Mutations in a minibinder against an RNA polymerase sigma-70 region 4 domain-containing protein

The target is an RNA polymerase sigma-70 region 4 domain-containing protein from Bacillaceae.

Target sequence: MEGISKFEKDYPLETPEGVYALFVDYDHVKSSAYDKTDFDAVDLLIDFDKACSKVCKTERQGTAIYLVFTKHLTQREAAERMGISQQAIHQLIWNVINKVSQYYRSSMHSVNGGFKA

Starting binder sequence: DEELEEDEREARLVRAANRLRFKALRAARKSGASPETIAEIKAQIRKFIAKVDNGSVGPEELQEAVDEQFRQVLAAIRRRSQ

Predicted starting complex, target first:
Amino acid sequence: MEGISKFEKDYPLETPEGVYALFVDYDHVKSSAYDKTDFDAVDLLIDFDKACSKVCKTERQGTAIYLVFTKHLTQREAAERMGISQQAIHQLIWNVINKVSQYYRSSMHSVNGGFKA
Amino acid sequence: DEELEEDEREARLVRAANRLRFKALRAARKSGASPETIAEIKAQIRKFIAKVDNGSVGPEELQEAVDEQFRQVLAAIRRRSQ
């Protein structure tokens, strides 16, 4: 993926932890991409948003991600807003995070012509 | 629930706005657009996002409105490069 190599140390997106870190830092990376016209960040975010859109198949998944990572609600606060349990919020969020990391793992193996993980 | 529906709308809007911003910048790079052209594109997108945020565009119309705005960005890039 173009422009990913300089972000690989902070955001190893093939791991759930890396995906989580980018969700947390998304607005910061967006500001760098847009305000400083950092095209490597632009390319990263286009690909990340594409991965997220392929993984988030329901309005509930997209809304949970938005409330927690864009509006900075705690998972409990997001659960109250959505009328579901905190455990359900946790599952919605981490299902997305895990599937996005799987998307990146599959892309890496596809480029190398083999399955490595 | 009216609060949940508004959250869903805002989530869709934010995602659409970010996609427009980044795709517009990538298109400008591919066309060799000047810093002045990039600044104008950013201003056009800012005005569009403000209009959508005012509720002038319904959820069913959002994707088409974003697509039309992107086409206008591409046209502006072509005019300035030609």

All structures and outcomes here are computed, so what is said of binding reflects the predicted quality of the interface and has not been tested by experiment.

Mutant 1. Q69E changes a glutamine in the binder's third helix that has no lasting contact with the target. The modelled interface improves greatly over that of the starting binder, and this mutant becomes the working design. Glu69 does not engage the target either, so the contacts do not explain the gain. An effect on the binder's own fold or overall charge is possible.

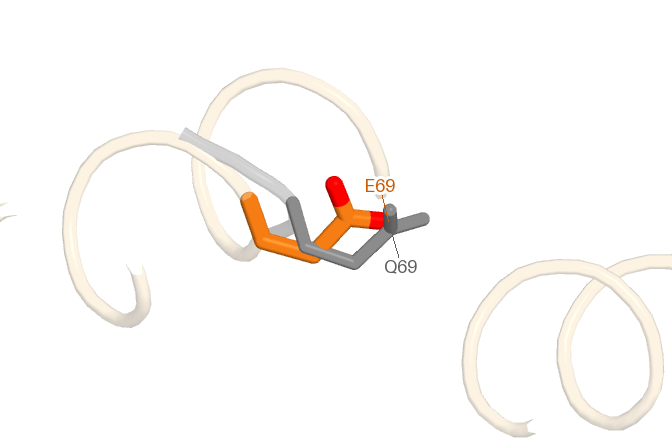
Q69E, with the old side chain in gray and the new one in orange; target residues, blue in these close-ups, are too distant to be drawn here. These views use one predicted model apiece and draw its polar contacts as dashes; the description keeps to bonds found in a majority of the models.

Mutant 2. R26F replaces an arginine in the binder's first helix that rests against target Ile46. The predicted effect is strongly negative, and Arg26 stays. Phenylalanine still touches Ile46, so reaching that hydrophobic residue is not enough. Arginine offers a flexible aliphatic stem with a positive tip, which probably suits a site close to target Asp43 better than a rigid, neutral ring does.

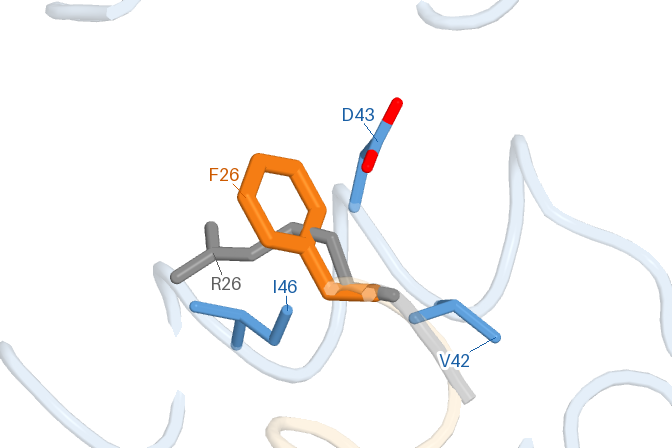
R26F beside target Val42, Asp43 and Ile46.

Mutant 3. L25M alters the neighbouring binder leucine, which lies against target Tyr34 and Val42. The mutant ranks about level with the working design and is not adopted. Methionine meets the same residues, suggesting that either of these medium-sized aliphatic side chains can cover this hydrophobic patch.

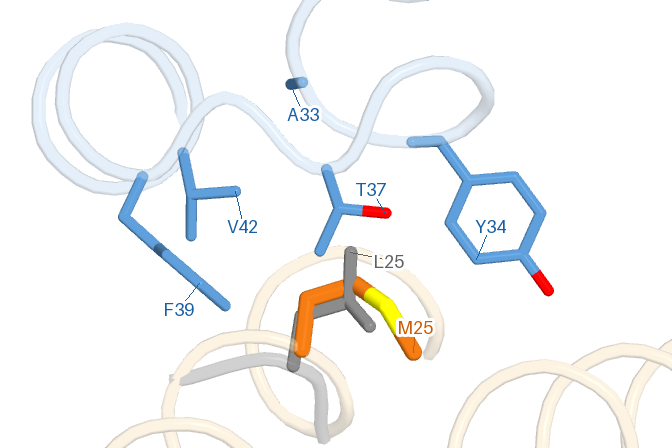
L25M with target Ala33, Tyr34, Thr37, Phe39 and Val42.

Mutant 4. V14M lengthens a first-helix binder residue that touches the ring of target Tyr66. The modelled interface is essentially unchanged, so Val14 remains. Methionine also rests on Tyr66 and finds no new partner. The site seems to have room for a longer side chain without rewarding it.

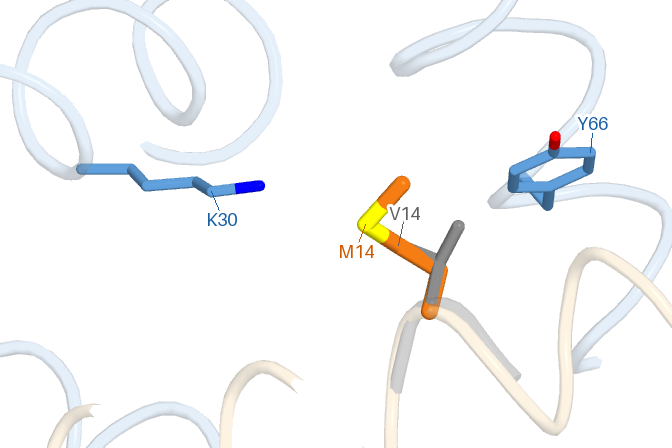
V14M near target Lys30 and Tyr66.

Mutant 5. E8M removes a negative charge early in the binder's first helix, where the glutamate lies against target Thr63. This mutant ranks better and takes over as the working design. Met8 keeps the Thr63 contact and also lies along target Glu59, while binder Asp7 loses its close packing with target Arg81. In the starting model Glu8 sits near the like charge of Glu59, so a long, neutral side chain plausibly covers this surface without the repulsion.

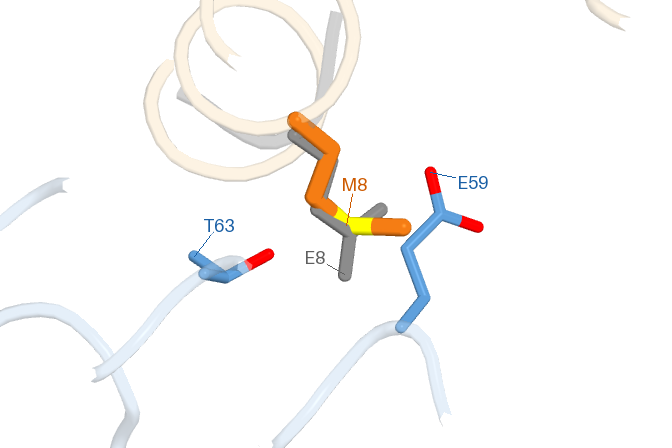
E8M next to target Glu59 and Thr63.

Mutant 6. M8T puts threonine in place of the binder methionine that now spans target Glu59 and Thr63. The modelled interface deteriorates sharply, and Met8 is retained. The binder can no longer be placed on the target with confidence, so no new contacts can be read. Threonine is neutral too, which suggests that removing the charge is not sufficient. It is short, branched at the beta carbon and less suited to a helix, and may lose both reach and local stability.

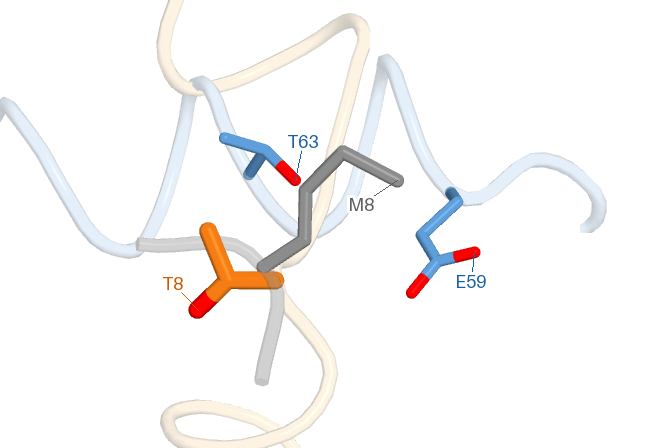
M8T laid onto the earlier design's pose, with target Glu59 and Thr63.

Mutant 7. D7L replaces a first-helix binder aspartate that touches target Leu67 and forms salt bridges with target Lys71 and Arg81. The predicted effect is neutral, and the working design keeps Asp7. Leucine lies against Leu67 and Arg81 but cannot pair with a charge, and the salt bridge from binder Glu10 to Lys71 also disappears. Nonpolar contact may roughly repay the lost ionic interactions.

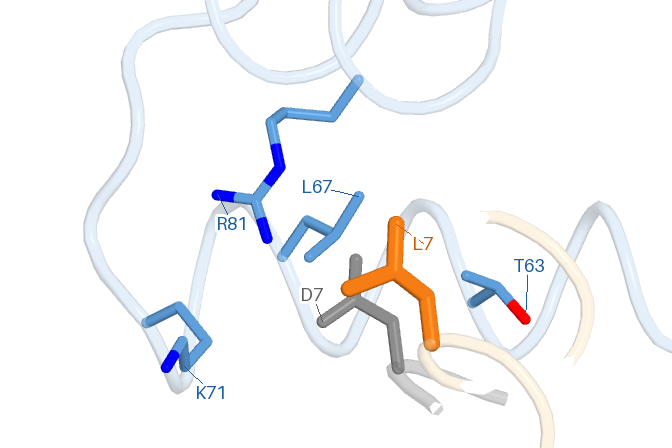
D7L among target Thr63, Leu67, Lys71 and Arg81.

Mutant 8. K42F changes a lysine in the binder's second helix that lies along target Tyr34 and hydrogen-bonds to its backbone. The mutant ranks far worse and is set aside. Phenylalanine touches Tyr34 but cannot make the hydrogen bond. Elsewhere, binder Asn18 loses its hold on target Lys30, and new packing of binder Asp7 with target Arg81 and binder Phe22 with Tyr34 does not compensate. The site probably prefers lysine's slender chain and positive tip, with target Asp35 close by.

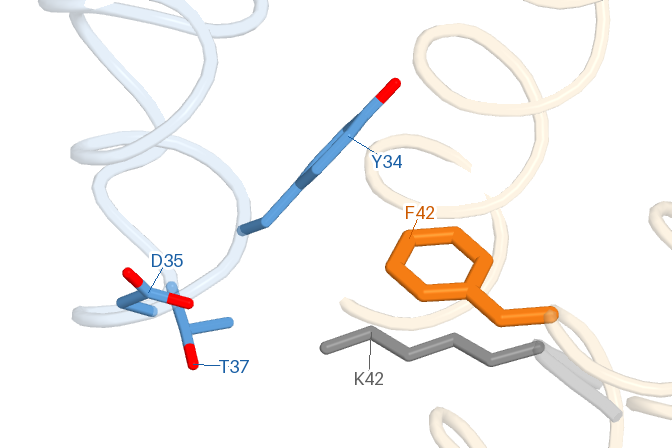
K42F beside target Tyr34, Asp35 and Thr37.

Mutant 9. L25W brings a much larger side chain to the binder position that covers target Tyr34 and Val42. The predicted effect is heavily negative, so Leu25 stays. Tryptophan keeps those contacts and reaches target Phe39, but binder Phe22 parts from target Ala33 and binder Asn18 no longer rests on target Lys30. Since methionine is tolerated here, the likely problem is bulk: the indole may prop the helix away from its neighbouring contacts.

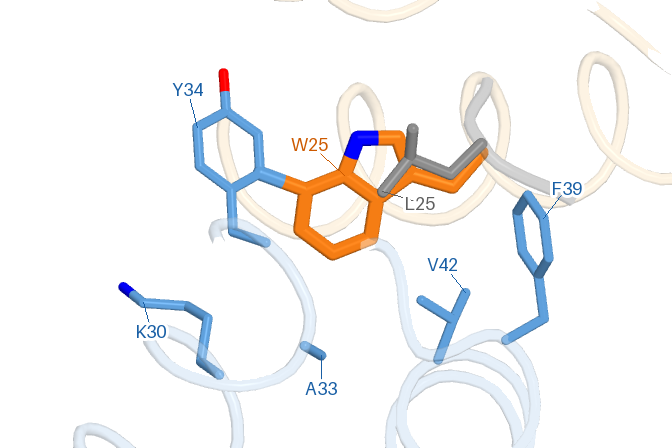
L25W with target Lys30, Ala33, Tyr34, Phe39 and Val42.

Mutant 10. A11K replaces a small first-helix binder residue that sits against target Tyr66. The modelled interface deteriorates severely, and the mutation is dropped. The prediction yields no reliable placement of the binder. Alanine presumably lets the two helices approach closely, whereas lysine would have to fit a long, charged side chain into that gap, not far from target Lys71.

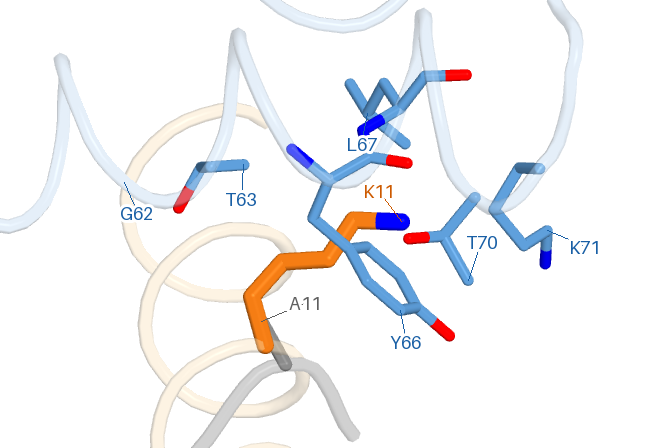
A11K laid onto the earlier design's pose, with target Gly62, Thr63, Tyr66, Leu67, Thr70 and Lys71.

Mutant 11. F22H swaps the first-helix binder ring that nestles among target Lys30, Ala33, Leu45 and Ile46. This mutant ranks worse, and Phe22 is kept. Histidine still touches Leu45 and Ile46 and adds a hydrogen bond to target Asp49, but it lets go of Lys30 and Ala33. Binder Asn18 also shifts its packing from target Lys30 to target Tyr26. The new polar bond appears to be worth less than filling this largely hydrophobic site.

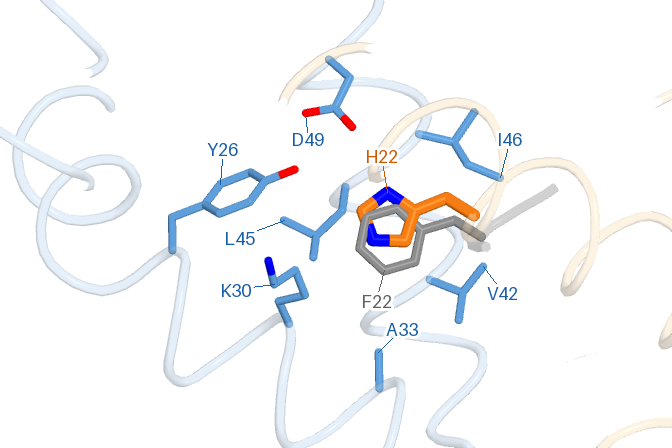
F22H among target Tyr26, Lys30, Ala33, Val42, Leu45, Ile46 and Asp49.

Mutant 12. K42H returns to the binder lysine that contacts both the ring and the backbone of target Tyr34. The predicted effect is strongly negative, leaving Lys42 in place. Histidine preserves the packing and the backbone hydrogen bond, so the contacts alone do not account for the drop. Taken with K42F, this suggests that the site values lysine's charge or flexibility, since both mostly or wholly neutral rings fare badly, with or without the bond.

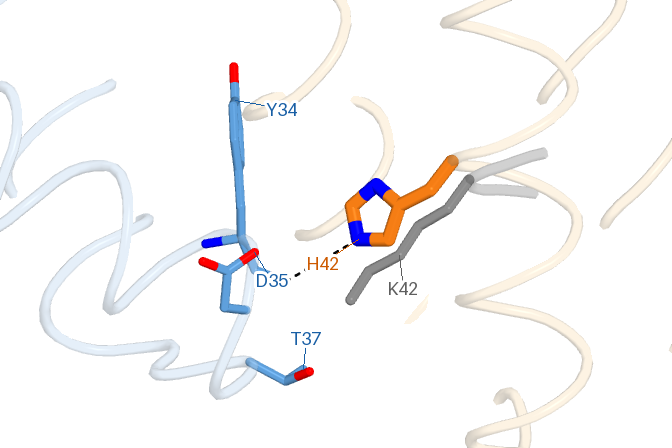
K42H beside target Tyr34, Asp35 and Thr37.

Mutant 13. R26Y and K42E together replace the binder arginine on target Ile46 and the binder lysine on target Tyr34. The pair ranks far worse, and neither mutation is carried forward. No trustworthy binding arrangement emerges, and the blame cannot be divided. Each mutation removes a positive charge near a target aspartate, Asp43 or Asp35, and the glutamate may add repulsion. That reading agrees with the single mutants at both positions.

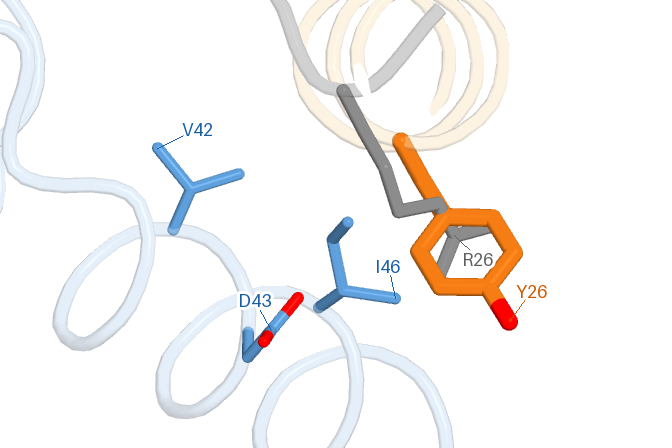
R26Y, one of the paired mutations, with target Val42, Asp43 and Ile46.

Mutant 14. K23R changes a first-helix binder lysine that only grazes target Ile46, and R46E reverses the charge of a second-helix binder arginine with no persistent target contact. The modelled interface improves, and both mutations enter the working design. Arg23 remains at the fringe, while Glu46 lies against target Tyr34 and hydrogen-bonds to it. Binder Arg19 gains a salt bridge to target Asp49 and a hydrogen bond to target Ser53, and binder Ile38 meets target Thr37, although binder Asn18 loses its hydrogen bond to target Lys30. The firmer hold on Tyr34 is a plausible cause, but neither mutation is tested alone.

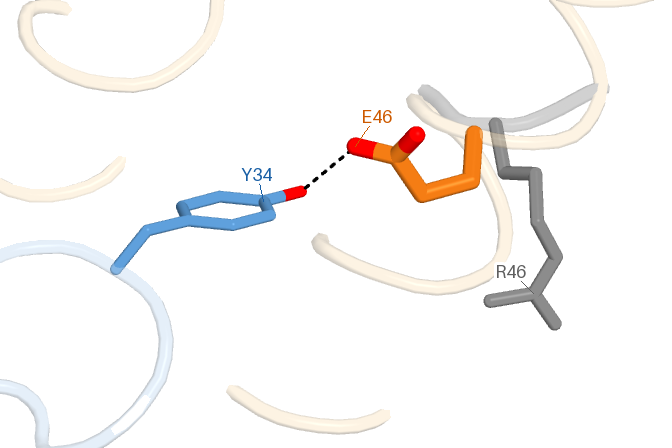
R46E, one of the paired mutations, next to target Tyr34.

Mutant 15. R15L and L25Q alter the binder's first helix, where Arg15 forms a salt bridge with target Asp49 and a hydrogen bond with target Ser53, and Leu25 covers target Tyr34 and Val42. The combination ranks much worse and is discarded. Leu15 has no stable partner, binder Arg19 also loses Asp49 and Ser53, and binder Ile38 leaves target Thr37. Gln25 keeps leucine's contacts and hydrogen-bonds to the backbone of target Ala33, and binder Asn18 regains its bond to target Lys30. The cost could come from the broken polar network, from an amide on a hydrophobic patch, or from both.

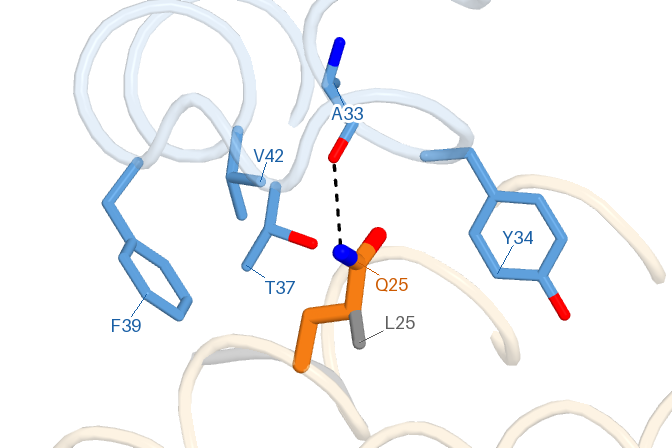
L25Q, one of the paired mutations, with target Ala33, Tyr34, Thr37, Phe39 and Val42.

Mutant 16. K30R changes a binder lysine, late in the first helix, that makes no regular contact with the target. The predicted effect is negligible, and the lysine stays. Arginine likewise stays clear of the target and preserves the charge, which probably explains why so little changes.

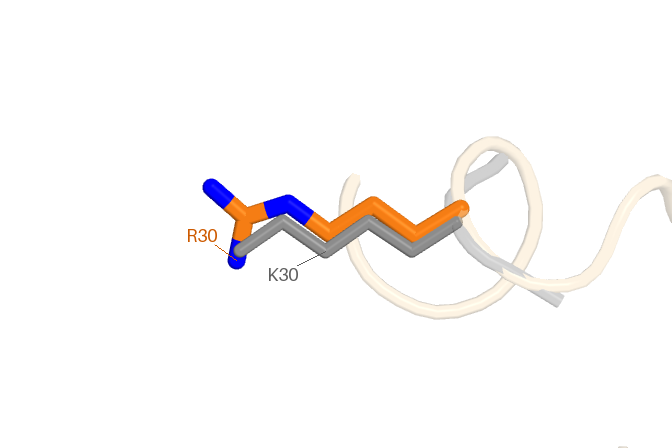
K30R, with no target residue near enough to be drawn.

The best design overall is mutant 14, which carries E8M, K23R, R46E and Q69E. It ranks far better than the starting binder, and its interface is predicted with confidence.

Final binder sequence: DEELEEDMREARLVRAANRLRFRALRAARKSGASPETIAEIKAQIEKFIAKVDNGSVGPEELQEAVDEEFRQVLAAIRRRSQ

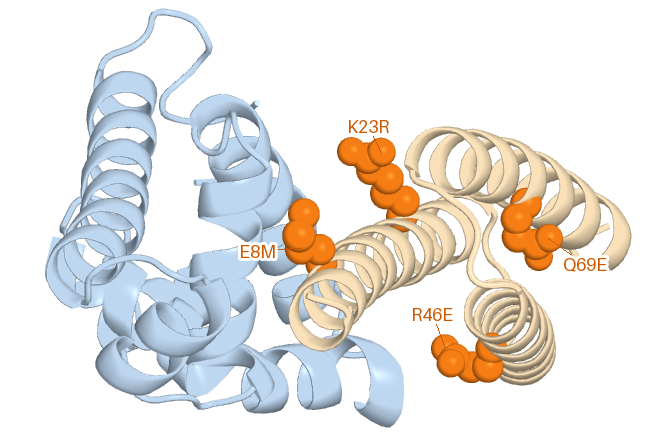
The whole final complex, with the target in pale blue, the binder in pale orange and the side chains that differ from the start as orange spheres.

The predictions favor a long binder helix with closely fitted nonpolar side chains. Binder position 22 does better with phenylalanine than histidine among target Ala33, Leu45 and Ile46, and position 25 takes leucine or methionine over target Tyr34 and Val42. Toward the start of the helix, the models prefer a long, neutral Met8 across target Glu59 and Thr63 and a small Ala11 against target Tyr66. Binder positions 7 and 14 are more forgiving, accepting leucine and methionine respectively without predicted gain.

Around these contacts, the predictions favor keeping positive side chains near the target's acidic residues. Binder Arg26 and Lys42 have the most direct support. The final model also pairs binder Arg15 and Arg19 with target Asp49, Arg12 with target Glu59, and Arg29 with target Asp43, while binder Glu3, Asp7 and Glu10 face the basic patch of target Lys71 and Arg81. From the second helix, Lys42 and Glu46 hold target Tyr34. Glu69 is worth keeping, though its predicted benefit is unexplained.

The changes to avoid, by these predictions, are aromatic rings at binder positions 26 and 42, tryptophan at 25, lysine at 11, threonine at 8, and a new hydrogen bond gained at the expense of hydrophobic fit at 22.